The surface our binder covers is built from several helices, a short stretch of strand and a neighboring loop. It offers hydrophobic side chains, including a tryptophan and two phenylalanines, among arginines and glutamates. It belongs to holo-[acyl-carrier-protein] synthase from Thermoprotei, and the binder is a nanobody.

Here is the target: MGGRLILGVGVDIESVSRLRNIRASVRERMINRILTDKEKAYCLGRVDPYPCIVARFCVKEAFVKALGIKDSWSIPFRDVEVLGRPPTLSARGKAKEILDKLGAKKIHISLSHTSDYAVAMVIIEG

And here is the starting nanobody: QVQLQESGGGLVQAGGSLRLSCAASGIDLSLATAAWYRQTPGKQRERIAIINELGSPTYVDSVKGRFTISRDDAKNTMYLQMNSLIPEDTAVYYCNLRDEENDELYDFWGRGTQVTVSS

This is the structural model for those sequences.
Amino acid sequence: MGGRLILGVGVDIESVSRLRNIRASVRERMINRILTDKEKAYCLGRVDPYPCIVARFCVKEAFVKALGIKDSWSIPFRDVEVLGRPPTLSARGKAKEILDKLGAKKIHISLSHTSDYAVAMVIIEG
Amino acid sequence: QVQLQESGGGLVQAGGSLRLSCAASGIDLSLATAAWYRQTPGKQRERIAIINELGSPTYVDSVKGRFTISRDDAKNTMYLQMNSLIPEDTAVYYCNLRDEENDELYDFWGRGTQVTVSS
């Protein structure tokens, strides 16, 4: 507890409406880009999957913001995976490389949603 | 083959408005992250507006409240509405689309359109 350093904080809030209203074929491709196979299986098993999907999008956006790198679009969505109860973030590929360079030790996330909005926060601890 | 074509640039008086367009082919704009950049001679390109996959826009402070990014999925075109233009907005404006395929990120750029704001 003592001596821990916050390396970054990010938050993202998103409306669920675009994902609900976009053409089905585009929506399916978007879901496949945002979610890993495990995340997809989890969210699509819910009665209303779209808040679940958008909340995971929010975590991945908040993660990029927490890294604090301008124009850090170099992290594919699927490099970040949000699973478990409570949900936790794991990273691979480019996301993992950047975390290692920063000396990150722990990543804390929280997410919540309604039928219309999702929000997530990411804290990177060193 | 992805191609991006900017249009709508030109000469405008300070306080005026312009609407830039970026028509995309070979890529589905509705799936991409879209952005506008601008560049003045001797400086690096600056990202000034971005619209994410879920339709949320973000702006740099210097254009916030004056510029609006949007897209029209049916026309596969994104826009930048520029109001209350000032001479400091003079630059070449580039559209950028970022696509993700097989966990790899690809950037596509237009050739740019000049915007000149005179006093």
């Amino acid at each position: 507890m003592g001596g821990r350093l916050i390396l970054g904080v990010g938050v993202d809030i998103e409306s669920v409406s675009r994902l609900r209203n976009i053409r089905a074929s585009v929506r399916e491709r978007m879901i496949n880009r945002i979610l890993t196979d495990k995340e997809k299986a989890y969210c699509l098993g819910r009665v209303d999957p779209y808040p679940c999907i958008v909340a995971r999008f929010c975590v991945k956006e908040a993660f990029v913001k927490a890294l604090g790198i301008k124009d850090s679009w170099s992290i594919p969505f699927r490099d970040v995976e949000v699973l478990g109860r409570p949900p936790t973030l794991s990273a691979r590929g480019k996301a993992k490389e950047i975390l290692d360079k920063l000396g990150a030790k722990k990543i804390h996330i929280s997410l919540s949603h309604t039928s219309d909005y999702a929000v997530a926060m990411v804290i990177i601890e060193g | 083959q992805v191609q991006l074509q900017e249009s709508g640039g030109g000469l405008v008086q300070a306080g005026g408005s312009l609407r830039l367009s970026c028509a995309a082919s070979g890529i589905d704009l509705s799936l991409a992250t879209a952005a506008w950049y601008r560049q003045t001679p001797g400086k690096q390109r600056e990202r000034i507006a971005i619209i994410n996959e879920l339709g949320s826009p973000t702006y740099v402070d210097s254009v916030k409240g004056r510029f609006t990014i949007s897209r029209d999925d049916a026309k596969n075109t994104m826009y930048l509405q520029m109001n209350s233009l000032i001479p400091e907005d003079t630059a070449v404006y580039y559209c950028n689309l970022r696509d993700e395929e097989n966990d790899e990120l690809y950037d596509f750029w237009g050739r740019g359109t000049q915007v000149t704001v005179s006093s």

All structures and outcomes are computed rather than measured: binding is predicted by evaluating modelled interfaces. Numbering runs sequentially along each chain, without an antibody scheme. Each step makes one or two swaps in the incumbent, the best nanobody so far.

## Step 1: L31F/R98E

Binder Leu31, in CDR1, rests against the target's helical Val26, Arg29, Met30 and Arg33. Binder Arg98, in CDR3, lies against target Trp73 and hydrogen-bonds to its backbone. When both swaps are applied, contact with the target should weaken sharply.

Phe31 packs against only Val26 and Arg29, while Glu98 trades Trp73 for a hydrogen bond to target Ser74. Either loss could be responsible.

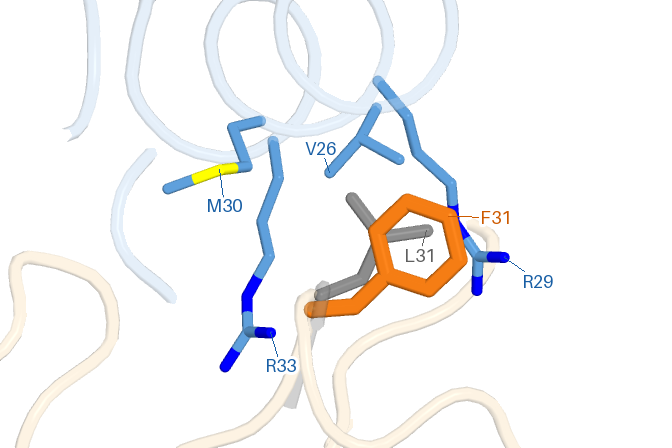
L31F beside target Val26, Arg29, Met30 and Arg33, with the old side chain gray, the new one orange and the target blue. Only one of the repeated predictions is pictured each time, with dashes for its possible hydrogen bonds; the discussion ignores those that don't recur across predictions.

## Step 2: D99P

Binder Asp99, in CDR3, forms a salt bridge with target Arg33. What this swap does, basically, is reduce predicted binding.

Proline only grazes Arg33. Other binder residues pick up contacts with that arginine, but apparently cannot make up for the missing carboxylate.

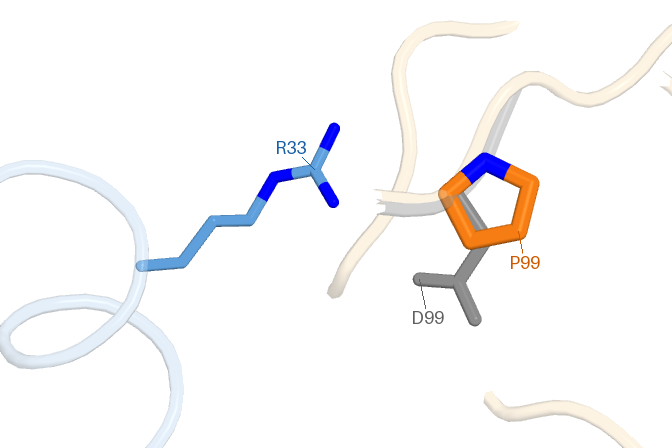
D99P beside target Arg33.

## Step 3: R98S/L105A

Binder Arg98 holds target Trp73, and its CDR3 neighbor Leu105 covers target Ser74, Ile75 and Pro76. Following these swaps, we expect the target to be bound far worse than by the incumbent.

Neither small replacement keeps a steady contact, probably because neither reaches far enough.

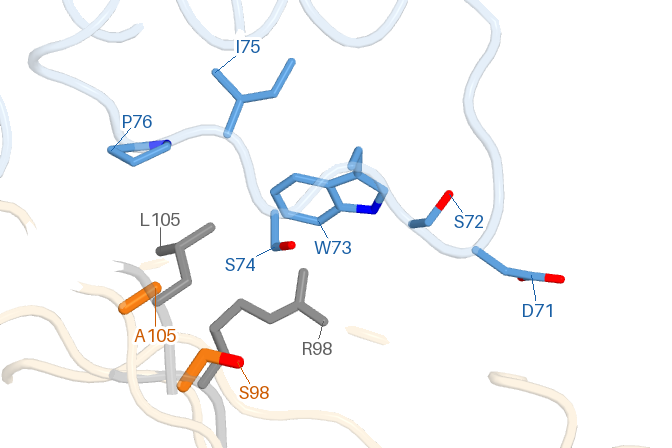
R98S/L105A along the target stretch from Asp71 to Pro76.

## Step 4: R98L

Now binder Arg98, the partner of target Trp73, changes alone. As a variant of the incumbent, R98L is predicted to be a far weaker binder.

The model finds no reliable placement for it. Leucine has no side-chain hydrogen-bond donor, so perhaps hydrophobic bulk alone is insufficient here.

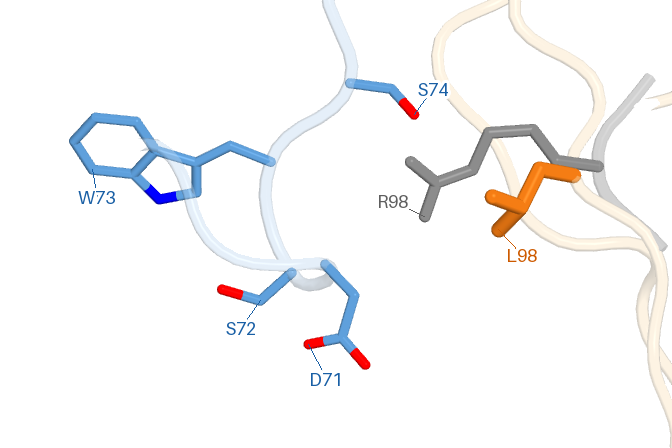
R98L near target Asp71, Ser72, Trp73 and Ser74.

## Step 5: I50V/N52Q

In the binder's CDR2, Ile50 touches target Trp73, while Asn52 hydrogen-bonds to target Glu14 and leans on Phe57. With these swaps applied, modelled binding weakens greatly.

The resulting complex is too uncertain for us to read contacts. Each swap preserves chemistry but changes length by one carbon, which suggests a tight fit at one or both positions.

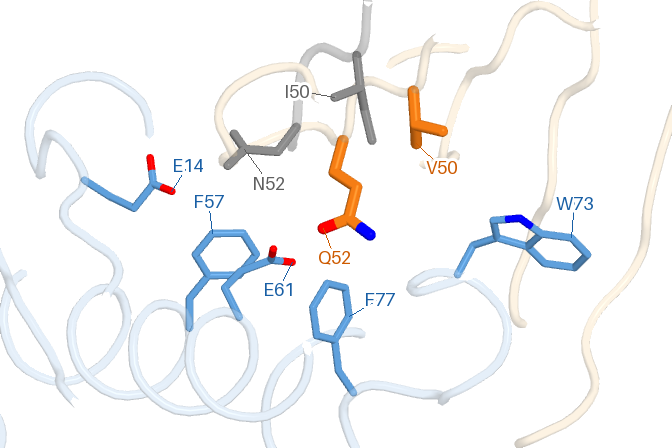
I50V/N52Q among target Glu14, Phe57, Glu61, Trp73 and Phe77.

## Step 6: G55D/L105V

Binder Gly55, in CDR2, hardly reaches target Arg18; binder Leu105 spans target Ser74 to Pro76. What this pair does is boost predicted binding, and it becomes the incumbent.

Asp55 lies against Arg18 and forms a salt bridge, a plausible source of the gain. Val105 keeps Ser74 and Pro76. Elsewhere, binder Asp28 pairs with target Arg29, and binder Leu31 loses a backbone hydrogen bond. We cannot separate the two swaps' contributions.

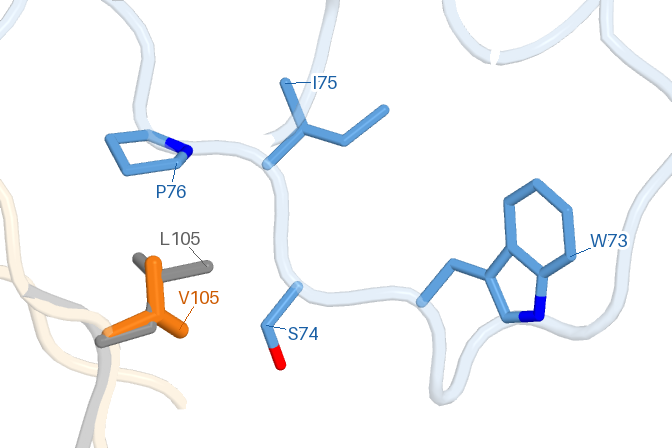
L105V beside target Trp73, Ser74, Ile75 and Pro76.

## Step 7: E53S/D103W

Binder Glu53, in CDR2, sits against target Met30, Phe57 and Phe77, near the like charge of Glu61. Binder Asp103, in CDR3, forms salt bridges with target Arg78 and Arg92. After these swaps, the target should be bound much less well.

Ser53 retains only a backbone hydrogen bond to target Arg18. Trp103 touches both arginines but offers no charge. Lost packing, lost salt bridges or both may explain the drop.

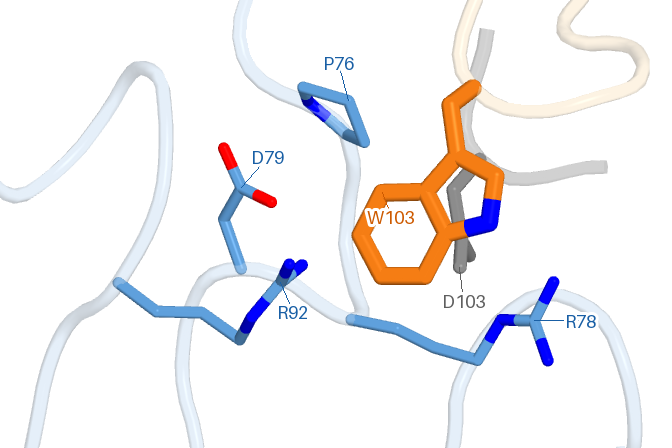
D103W near target Pro76, Arg78, Asp79 and Arg92.

## Step 8: L31Y/L54V

Binder Leu31 lies on the target helix around Met30, and binder Leu54, in CDR2, meets target Glu14, Val54 and Phe57. Compared with the incumbent, this variant is a far weaker binder in the prediction.

No dependable pose emerges. Tyrosine may be too bulky or valine too short, but we have no contacts to confirm either.

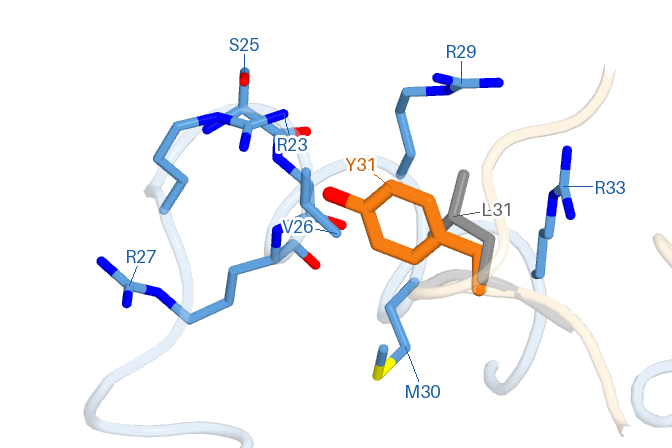
L31Y laid onto the earlier design's pose, near target Val26, Arg29, Met30 and Arg33.

## Step 9: S30T/D55P

Both binder residues engage target Arg18: Ser30 through its CDR1 backbone, Asp55 through its charge. When we apply the swaps, contact should weaken severely.

Again the placement is uncertain. Proline removes the carboxylate and restricts the backbone, though threonine's branch could also contribute.

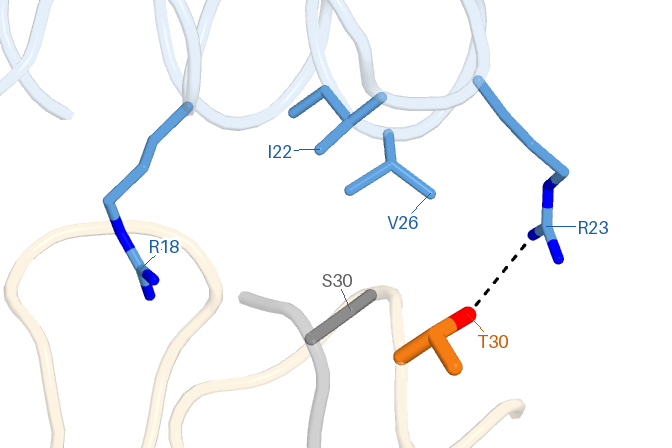
S30T near target Arg18, Ile22, Arg23 and Val26.

## Step 10: E53I

We return to binder Glu53, against target Met30, Phe57 and Phe77 and close to Glu61. What E53I does is improve computed binding, and we carry it forward.

Ile53 keeps the backbone bond to target Arg18 and nestles against Ile34 and both phenylalanines; binder Leu31 regains its backbone bond to target Arg33. Isoleucine likely relieves charge repulsion while still filling a hydrophobic site. Serine also removed the charge, but gave up the packing.

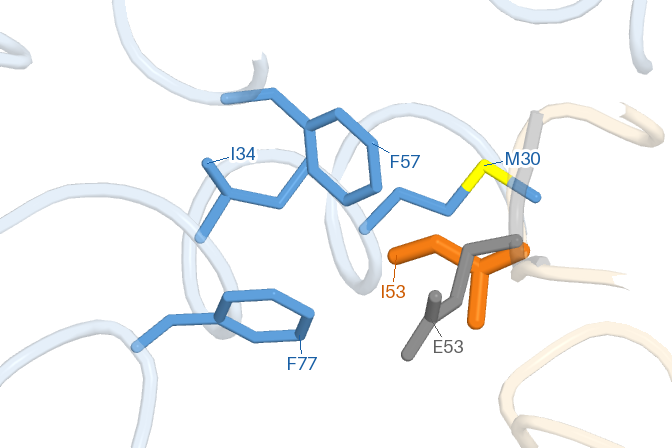
E53I among target Met30, Ile34, Phe57 and Phe77.

## Step 11: L54F/R98N

Binder Leu54 touches target Glu14, Val54 and Phe57, while binder Arg98 now only brushes target Ser74. Following these swaps, the target is predicted to be bound worse than by the incumbent.

Phe54 leaves Glu14 and adds target Met30 and Ile34, and Asn98 hydrogen-bonds to Ser74. These contacts look reasonable and do not explain the decline.

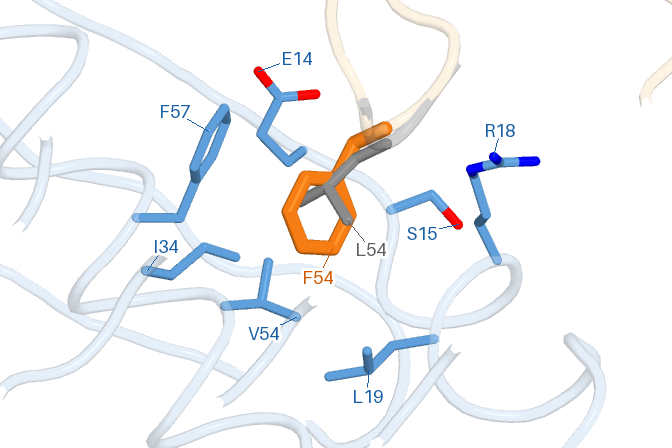
L54F among target Glu14, Ile34, Val54 and Phe57.

## Step 12: L54V/D103V

Binder Leu54 has those same three partners, and binder Asp103 pairs with target Arg78 and Arg92. This variant is expected to be a much weaker binder.

The model cannot settle on a complex. Both variants with valine at binder position 54 behave this way, hinting that leucine's reach matters, although neither isolates that swap.

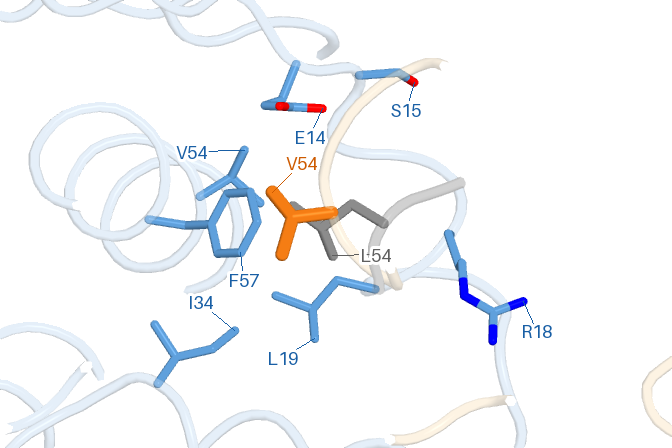
L54V laid onto the earlier design's pose, near target Glu14, Val54 and Phe57.

## Step 13: L31Q/V105I

Binder Leu31 covers target Val26, Arg29, Met30 and Arg33; binder Val105 touches target Ser74 and Pro76. With both swaps in place, contact should weaken.

Ile105 adds target Ile75, but Gln31 packs only against Arg29, keeping the backbone bond to Arg33. A polar amide probably suits Val26 and Met30 poorly.

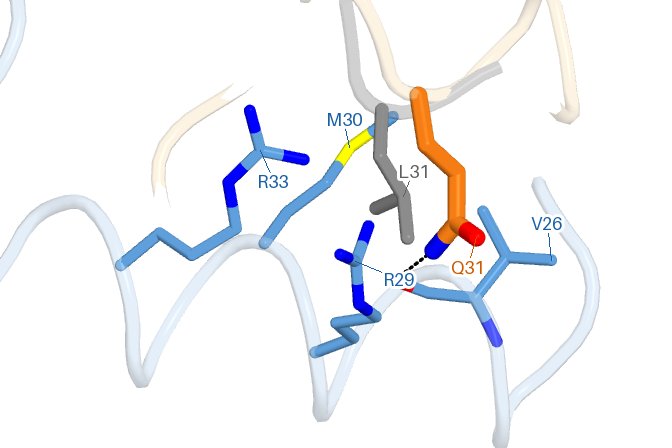
L31Q beside target Val26, Arg29, Met30 and Arg33.

## Step 14: D103G/D107E

In the binder's CDR3, Asp103 bridges to target Arg78 and Arg92, while Asp107 has no lasting target partner. What these swaps do is raise predicted binding, giving us a new incumbent.

Gly103 surrenders both salt bridges, but Glu107 hydrogen-bonds to target Trp73. Binder Arg98 and Glu100 gain hydrogen bonds to the backbones of target Ile75 and Arg78, respectively, while binder Leu31 and Ile53 each shed a contact. Glycine may let the loop settle, and glutamate's extra length may help; either could drive the gain.

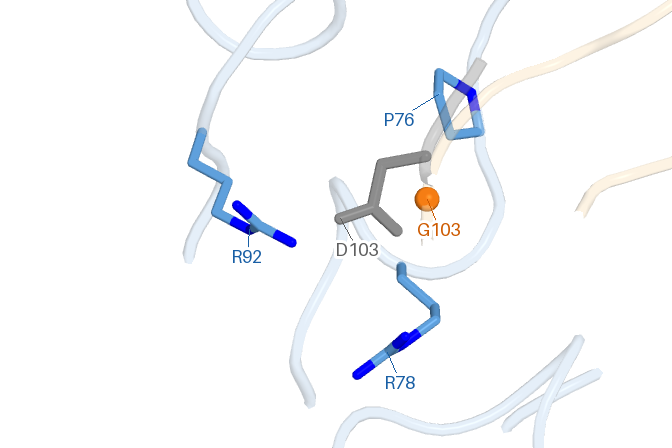
D103G near target Pro76, Arg78 and Arg92.

## Step 15: L31S/S56I

Binder Leu31 still covers its helical patch, and binder Ser56, in CDR2, skims target Glu14. Following these swaps, the target should be bound far worse than by the incumbent.

Ser31 hydrogen-bonds to target Arg33 but abandons the packing, and Ile56 puts hydrocarbon against charged Glu14. Both changes could be costly.

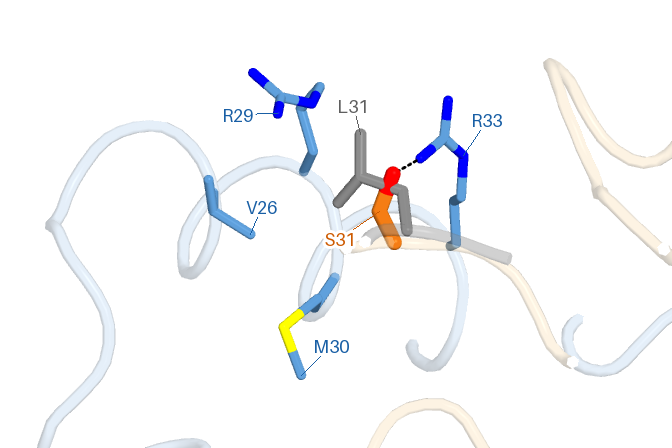
L31S beside target Val26, Arg29, Met30 and Arg33.

## What this target wants

The best design comes from step 14 and carries E53I/G55D/D103G/L105V/D107E. It is predicted to bind far better than the start, with a confidently modelled interface.

Here is its sequence: QVQLQESGGGLVQAGGSLRLSCAASGIDLSLATAAWYRQTPGKQRERIAIINILDSPTYVDSVKGRFTISRDDAKNTMYLQMNSLIPEDTAVYYCNLRDEENGEVYEFWGRGTQVTVSS

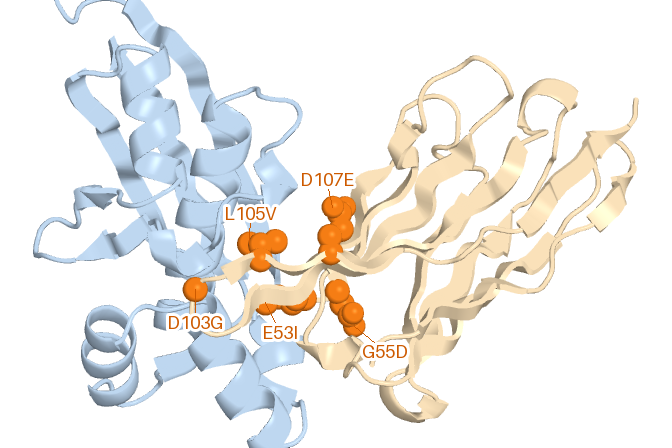
The final complex, with the target pale blue, the binder pale orange and side chains that differ from the start as orange spheres.

The predictions favor medium-sized aliphatic side chains against the target's helices: binder Leu31 on Val26 and Met30, and binder Ile53 and Leu54 around Phe57. Nearby, they favor acids facing target arginines, with binder Asp55 at Arg18 and Asp99 at Arg33. They also favor keeping binder Asn52 against target Glu14, and surrounding target Trp73 with binder Ile50, Arg98 and Glu107. In CDR3, valine suffices at 105, and the salt bridges from 103 can go when Gly103 accompanies Glu107.

They disfavor an acid at binder position 53, proline at 99 and leucine at 98. On evidence from paired swaps, they also argue against aromatic or polar residues at 31, resizing Leu54, and the other replacements tried for Arg98.